Substitutions in a minibinder against a Sordariomycetes dimeric alpha-beta barrel

A loop proline marks the binding site on this dimeric alpha-beta barrel from Sordariomycetes. The site also includes a basic loop and a helix bearing an isoleucine and two glutamates. All structures are computed, and changes in binding are judged by prediction rather than by experiment.

Target sequence: MFSEIFRFTLRTPDLISGKAFAHLRQTVAQAGAVSQYFGYTTPTSFSPLPRKRHEICWVVNWAGSTDTSFLGEHLDSLSDGDATSLHCEFNDSEWSEVTKALESRVCEFAMIRLSDNTPLADEAIQKSMHKTYTDAYKLNGFTGGNWAYTSNTNSSAGALVRMTEINIPSEERRLGVYYLGWESIELHEDGTKEEAFLEELRNLGRWFGEGTGAWYAMLRRHE

Starting minibinder, 88 residues: GLKEFVKEFLKLIEEQGGAAALEYEEEEKDVALLVSAEPVTRKNGKEAYYVRAFVWDEKKEEWVLAKKGYAKDEKEMFDMIKEAIENA

Modelled complex:
């Protein structure tokens, strides 16, 4: 599954329920999107990433690699020209868990941007990136999820949608994106105090670069 | 107004399976809000909404947490959000 996370600023808050965005989602569905989810971004208590007023998170999922460069002009009509994307790829077993996160009451998008001095070939670092995900199952209220390195950018702000698509070689990817489902924000906040979470922070935190952090989205599914 | 917003917001929470976030603009005070809420069961077994209300800070260009807590019903949610507006 190819999953695209778009972020853009709506010119007014009414546009999330407006006809223009609904028409765009219908166009994307007709172009072959398997599923779509959208909602406002909200701050996390732990390590909140910067967000803008009226910022939308729009997740579009495709069965195969799809050229979505046509979206840039359409998104420019809804926003202040600031639309960005993150591109993640999941196999079928990974995707079944990502779907649980996207369908949860609360979806957390957590990002670990490995610093420029991180030795990416270090097997212990790569195991710690994966363990950060698997240890979430030890936390109360976790509903499922998974993680991937982004293929189009190493910036947690994302790549501008209207720019030429870039494919970062797998050995150079530094931005890990975690799709994490929670029953509630309250339970996730409690989880950030648990030893399982703190252990991962101690093991991997020395490698965190600028742009590491998270946001929540309470996603609506496009029907 | 704010009363209609809270009613709409509670309806959205139900339609989305228990959690939602929604923006509100209080034109009289020139205050912009982002509110999130989700149903929770408190330790005493009573149901409530866990509410977070953010106010847009024009100088910082970010959402700043103004009020966080539990609301047992529509009235308490209204009071929490109204307090966030009045203290903005």
């Amino acid at each position: 599954m190819f999953s695209e996370i778009f972020r853009f600023t709506l010119r007014t808050p009414d546009l999330i329920s407006g006809k223009a965005f609904a028409h765009l989602r219908q166009t994307v569905a007709q172009a072959g999107a398997v599923s779509q989810y959208f909602g406002y971004t909200t701050p996390t208590s732990f390590s909140p990433l910067p967000r803008k007023r009226h910022e939308i998170c729009w997740v579009v999922n495709w069965a195969g690699s799809t050229d979505t460069s046509f979206l840039g002009e359409h998104l420019d009509s809804l926003s202040d020209g600031d639309a960005t994307s993150l591109h993640c790829e999941f196999n079928d077993s990974e995707w079944s868990e990502v779907t649980k996160a996207l369908e949860s009451r609360v979806c957390e998008f957590a990002m670990i941007r490995l610093s420029d001095n991180t030795p990416l070939a270090d097997e212990a670092i790569q195991k710690s990136m994966h363990k950060t995900y698997t240890d979430a199952y030890k936390l109360n209220g976790f509903t499922g999820g998974n993680w991937a390195y982004t293929s189009n950018t190493n910036s947690s702000a994302g790549a501008l949608v209207r720019m030429t698509e870039i494919n970062i070689p797998s050995e150079e990817r530094r931005l890990g994106v975690y799709y994490l489902g929670w029953e509630s924000i309250e339970l996730h906040e409690d989880g950030t105090k648990e030893e399982a979470f703190l252990e991962e922070l101690r093991n991997l935190g020395r490698w965190f670069g600028e742009g590491t952090g998270a946001w929540y989205a309470m996603l609506r599914r496009h029907e | 107004g704010l009363k209609e917003f809270v009613k709409e917001f509670l309806k959205l929470i139900e339609e989305q399976g228990g959690a939602a976030a929604l923006e509100y603009e209080e034109e009289e005070k020139d205050v912009a809000l982002l509110v999130s809420a989700e149903p929770v069961t408190r330790k005493n077994g009573k149901e409530a909404y866990y509410v977070r209300a953010f106010v847009w800070d024009e100088k910082k260009e970010e959402w700043v947490l103004a009020k966080k807590g539990y609301a047992k019903d529509e009235k308490e949610m209204f009071d929490m959000i109204k307090e966030a507006i009045e203290n903005a």

The binder presents a four-stranded sheet to the target. Its F54 lies against the proline, P43, its W56 and E58 meet R53 of the basic loop, and its Y50 and Y70 face the helix carrying I185, E186 and E189. All substitutions are in the binder.

G17E/S36D is predicted to bind more tightly than the start and becomes the running best. On strand 2, D36 keeps the serine's contact with target M218 and adds a hydrogen bond to target T42, whose hydroxyl suits a carboxylate. Loop residue 17 trades a backbone hydrogen bond to target R105 for contact with R220. Either substitution could supply the gain.

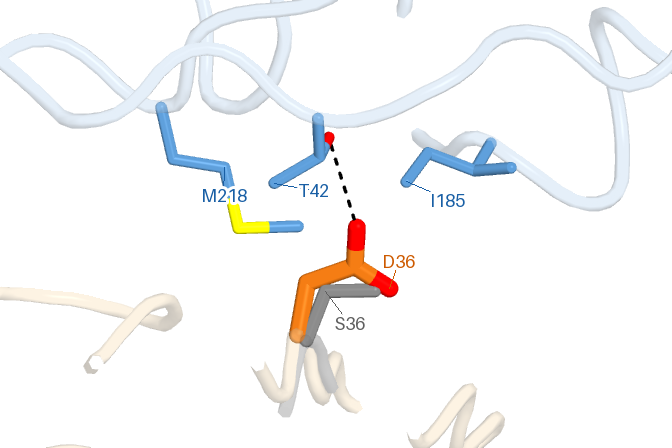
S36D with target T42, I185 and M218, showing the old side chain in gray, the new in orange and the target in blue. Throughout, dashed lines are the polar contacts of just the one model drawn; only those that persist from model to model count as bonds in the text.

Y50G/F54L comes out far behind in the prediction. These strand 3 substitutions remove the rings that lay against target E186, E189 and P43, and glycine may also loosen the sheet. The variant cannot be placed reliably, so its contacts are unknown.

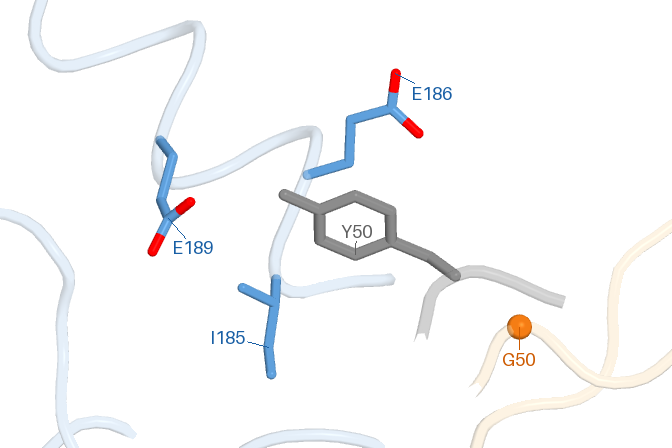
Y50G beside target I185, E186 and E189.

Q16N/P39K leaves predicted affinity about the same and is not kept. On helix 1, residue 16 exchanges a hydrogen bond to target S17 for one to the L219 backbone and rests against R220. Residue 39 still meets target R105, now through a backbone hydrogen bond.

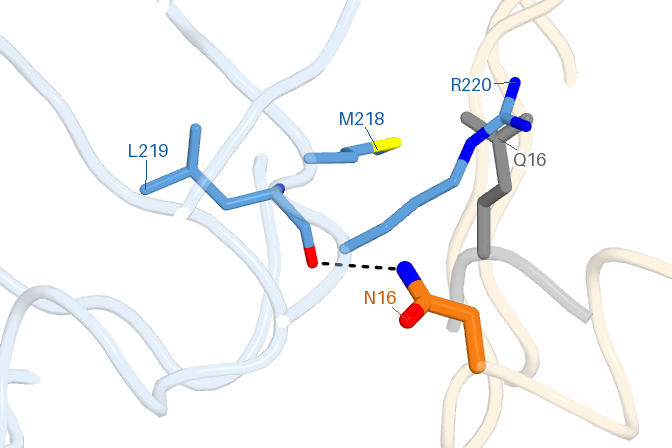
Q16N with target M218, L219 and R220, the old binder overlaid on the new pose.

D36I/V40R/W56E is predicted to bind much more weakly. I36 cannot keep the hydrogen bond to target T42, the indole that covered target K52 and R53 is gone, and the binder shifts. New salt bridges, from R40 to target E186 and from E56 to target R53, apparently do not compensate.

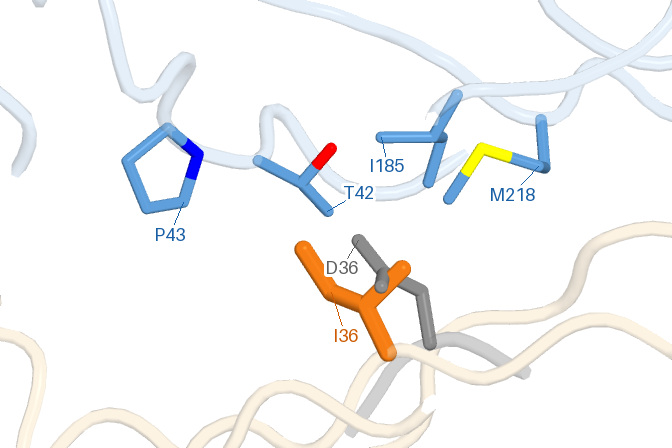
D36I among target T42, P43, I185 and M218.

Predicted affinity is far lower for Q16I/E23D/L34F. I16 loses the hydrogen bond to target S17. On strand 1, the shorter D23 only grazes target H54, where glutamate hydrogen-bonded to it and paired with R53. These losses may outweigh F34's new contact with target P43.

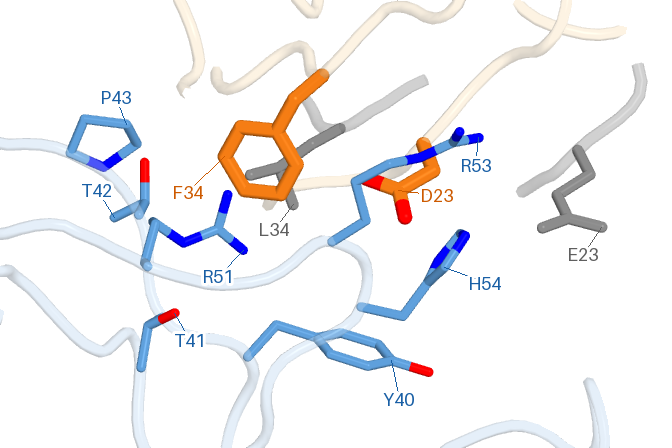
L34F and E23D with target Y40, T42, P43, R53 and H54.

E17D/R52K is predicted to bind worse. From strand 3, R52 hydrogen-bonded to target T42 and the P43 backbone and lay against I185 and Y216. Lysine retains only the salt bridge to target E189, suggesting that charge alone cannot replace the broad guanidinium group, even with D17 now paired with target R105.

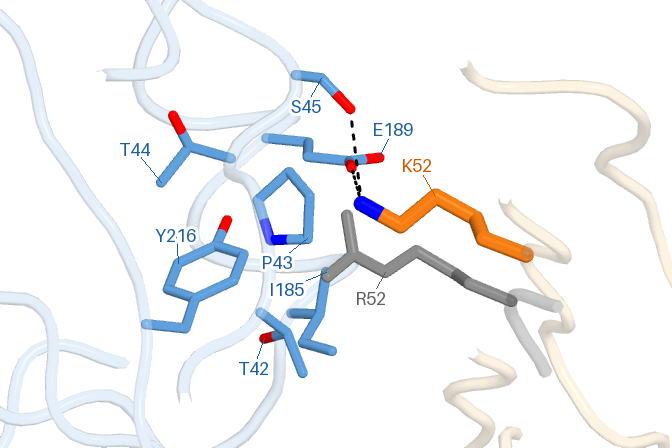
R52K with target T42, P43, I185, E189 and Y216.

L22A/E23L comes out ahead in the prediction and becomes the running best. L23 gives up the glutamate's polar bonds but lies against the rings of target P13, Y40 and H54, a reasonable setting for a hydrophobic side chain. Binder E25 takes over the bonds to target R53 and H54. Residue 22 hardly reaches the target in either form, though its contribution is not isolated.

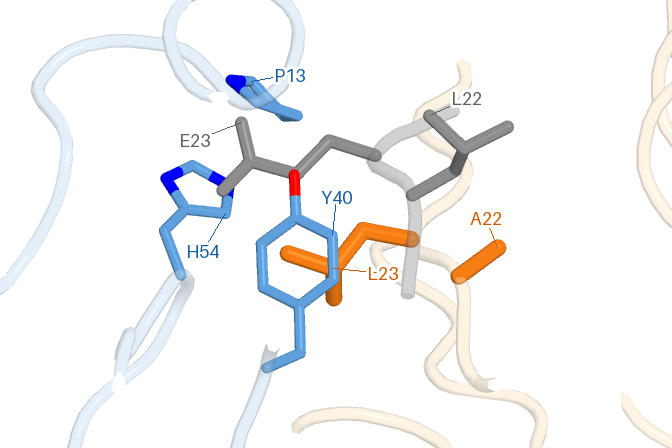
E23L and L22A with target P13, Y40 and H54, the old binder overlaid on the new pose.

A32I/F54L is predicted to bind far worse. I32 adds contact with target H54, L54 still meets target P43, and binder E25 loses its salt bridge to target R53. The contacts hardly explain so large a drop, although leucine may cover a proline less well than an aromatic ring does.

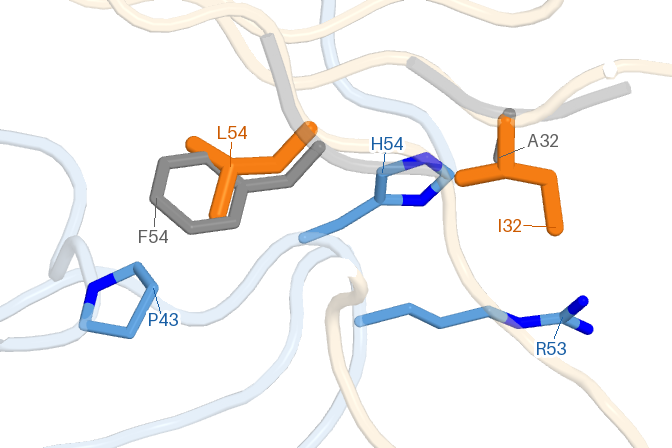
A32I and F54L near target P43, R53 and H54.

L34Y/Y70R falls far behind in the prediction. On strand 4, a salt bridge replaces the tyrosine's packing and hydrogen bond with target E186. The larger Y34 reaches target P43, while binder A19 and L23 lose touch with target M218 and Y40, respectively, which suggests a disturbed fit.

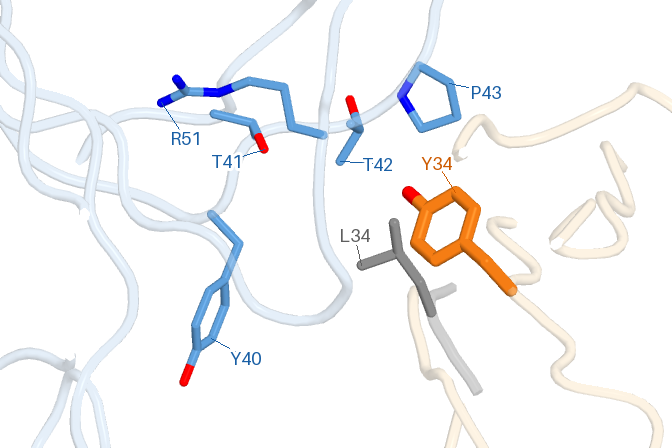
L34Y beside target Y40, T42, P43 and R51.

With Y50E/E58R, predicted affinity is much lower. E50 puts an acid beside target E186, and R58 turns a salt bridge with target R53 into a meeting of positive charges. Repulsion at both places is a likely cause, along with the lost tyrosine contacts.

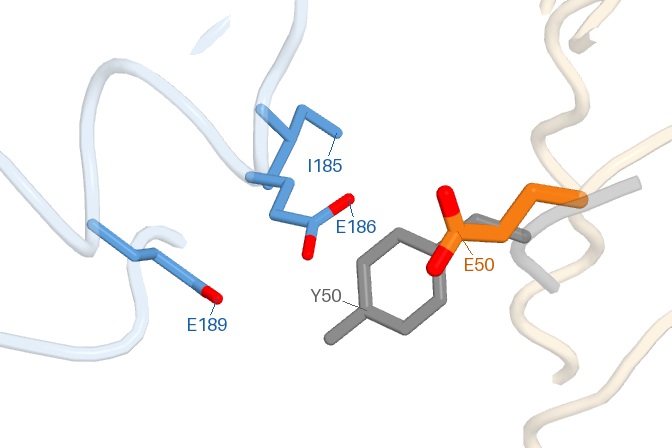
Y50E with target I185, E186 and E189.

L23I/E38I/R52D is predicted to bind more weakly. I23 keeps the leucine's partners, but I38 on strand 2 loses the hydrogen bonds to the backbone of target I185 and E186. D52 gives up the arginine's contacts and brings a negative charge close to target E189.

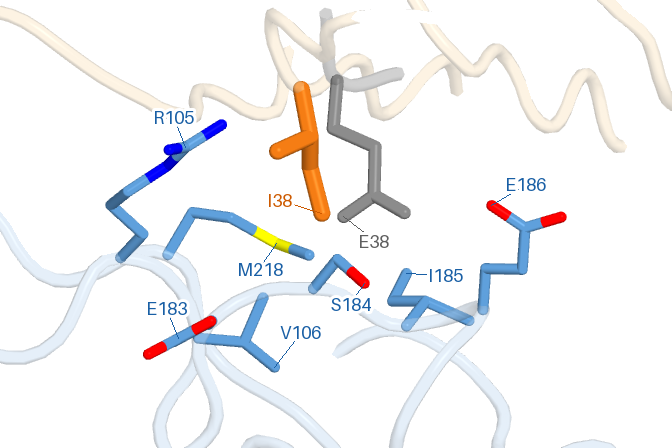
E38I among target R105, S184, I185 and E186.

F54L/Y70K comes out far behind in the prediction. L54 stays on target P43 and K70 pairs with target E186, while binder R52 loses its salt bridge to target E189. An added ion pair again seems a poor exchange for aromatic packing.

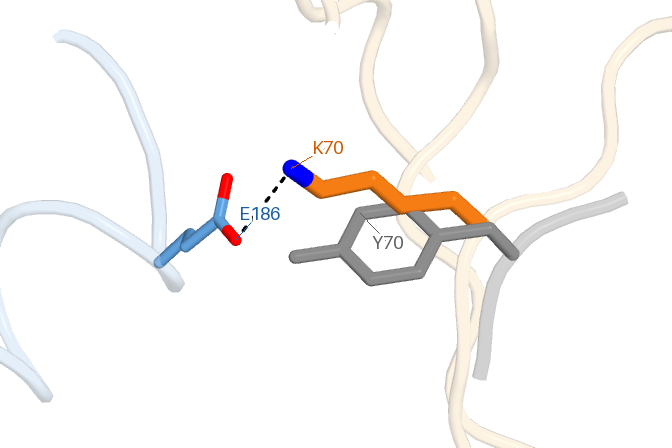
Y70K beside target E186.

Predicted binding is far worse for R52L/K68Y. Leucine can form none of the arginine's side-chain hydrogen bonds, and Y68 removes another positive charge near target E189. No dependable pose emerges, so this explanation rests on the old contacts alone.

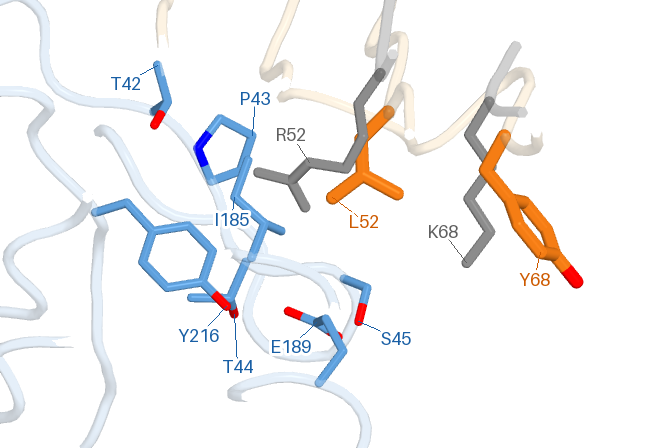
R52L and K68Y with target T42, P43, I185, E189 and Y216.

L23I/D36K is predicted to bind much more weakly, and its placement is also uncertain. The change at 23 is chemically mild. The likelier cause is the long, positive lysine where a short aspartate fitted against target T42, I185 and M218.

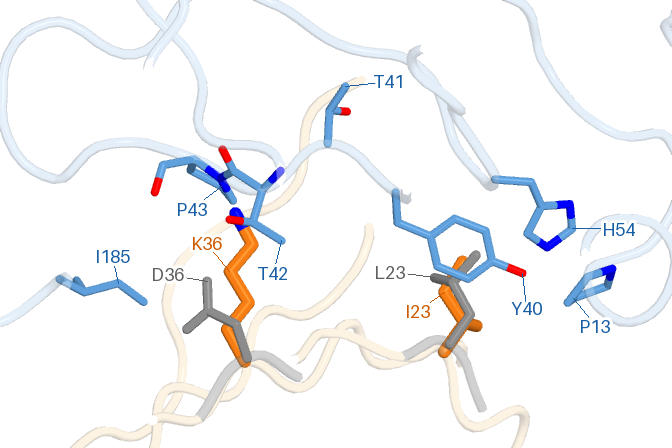
D36K and L23I with target P13, Y40, T42, H54 and I185, the variant overlaid on the earlier design's pose.

A19W/L34Q/F54W has far lower predicted affinity. W19 spreads from target M218 onto T42, V106 and I185, Q34 hydrogen-bonds to target R51 and the T41 backbone, and W54 extends to target T44. However, binder D36 and Y50 both lose their packing against target I185, so the added bulk may displace existing contacts.

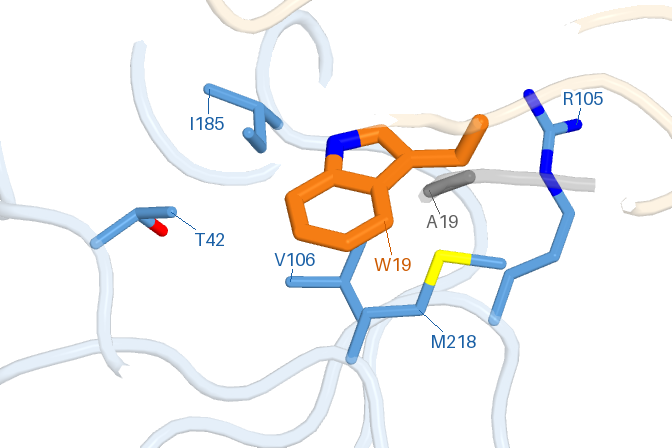
A19W among target T42, R105, V106, I185 and M218.

E17G/L23E/E38Q is predicted to bind better and becomes the running best. Q38 keeps a hydrogen bond to the target I185 backbone, loses the one to E186, and gains contact with R105, V106 and M218. A neutral amide may sit more comfortably than a carboxylate near the acidic helix. The other substitutions restore starting residues and may share the credit: G17 only brushes the target, and E23 takes back the bonds to target R53 and H54 from binder E25. Binder Q16 now hydrogen-bonds to target S17 and R220.

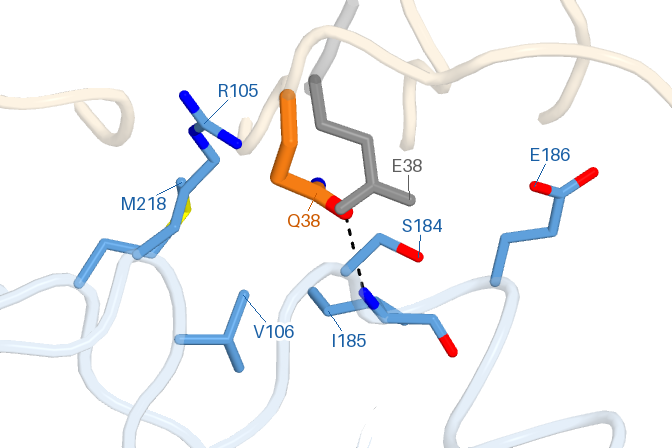
E38Q with target R105, V106, I185, E186 and M218.

This variant is the best overall. It differs from the start by L22A/S36D/E38Q, is predicted to bind far more tightly, and has a confidently modelled interface.

Final sequence: GLKEFVKEFLKLIEEQGGAAAAEYEEEEKDVALLVDAQPVTRKNGKEAYYVRAFVWDEKKEEWVLAKKGYAKDEKEMFDMIKEAIENA

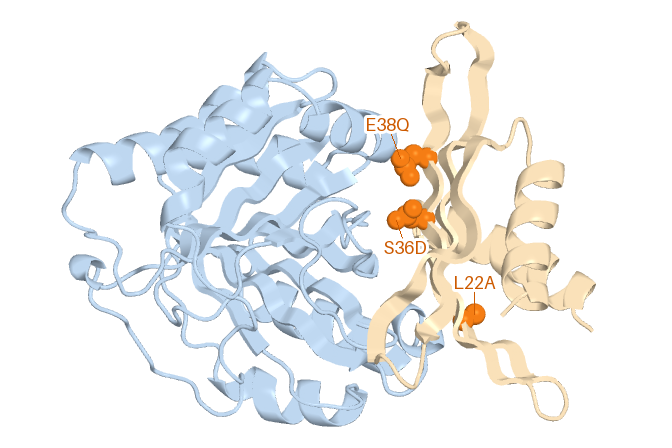
The final complex, with the target in pale blue, the binder in pale orange and side chains that differ from the start as orange spheres.

The predictions favor a sheet that combines aromatic packing with well-placed polar groups, although every variant carries several substitutions and individual preferences are therefore inferred. Arginine at binder position 52 links target T42 and P43 to I185, E189 and Y216. Phenylalanine at 54 covers target P43, leucine at 34 meets target T42, and tyrosines at 50 and 70 both pack against and hydrogen-bond to the acidic helix. A short hydrogen-bond acceptor is favored at 36 and a neutral amide at 38. Target R53 is met by tryptophan at 56 and glutamate at 58, while position 23 accommodates either glutamate or leucine.

The predictions disfavor acids at 50 or 52, positive charge at 36 or 58, extra bulk at 19 or 34, and the exchange of interface aromatics for smaller or charged side chains, even where a new salt bridge forms.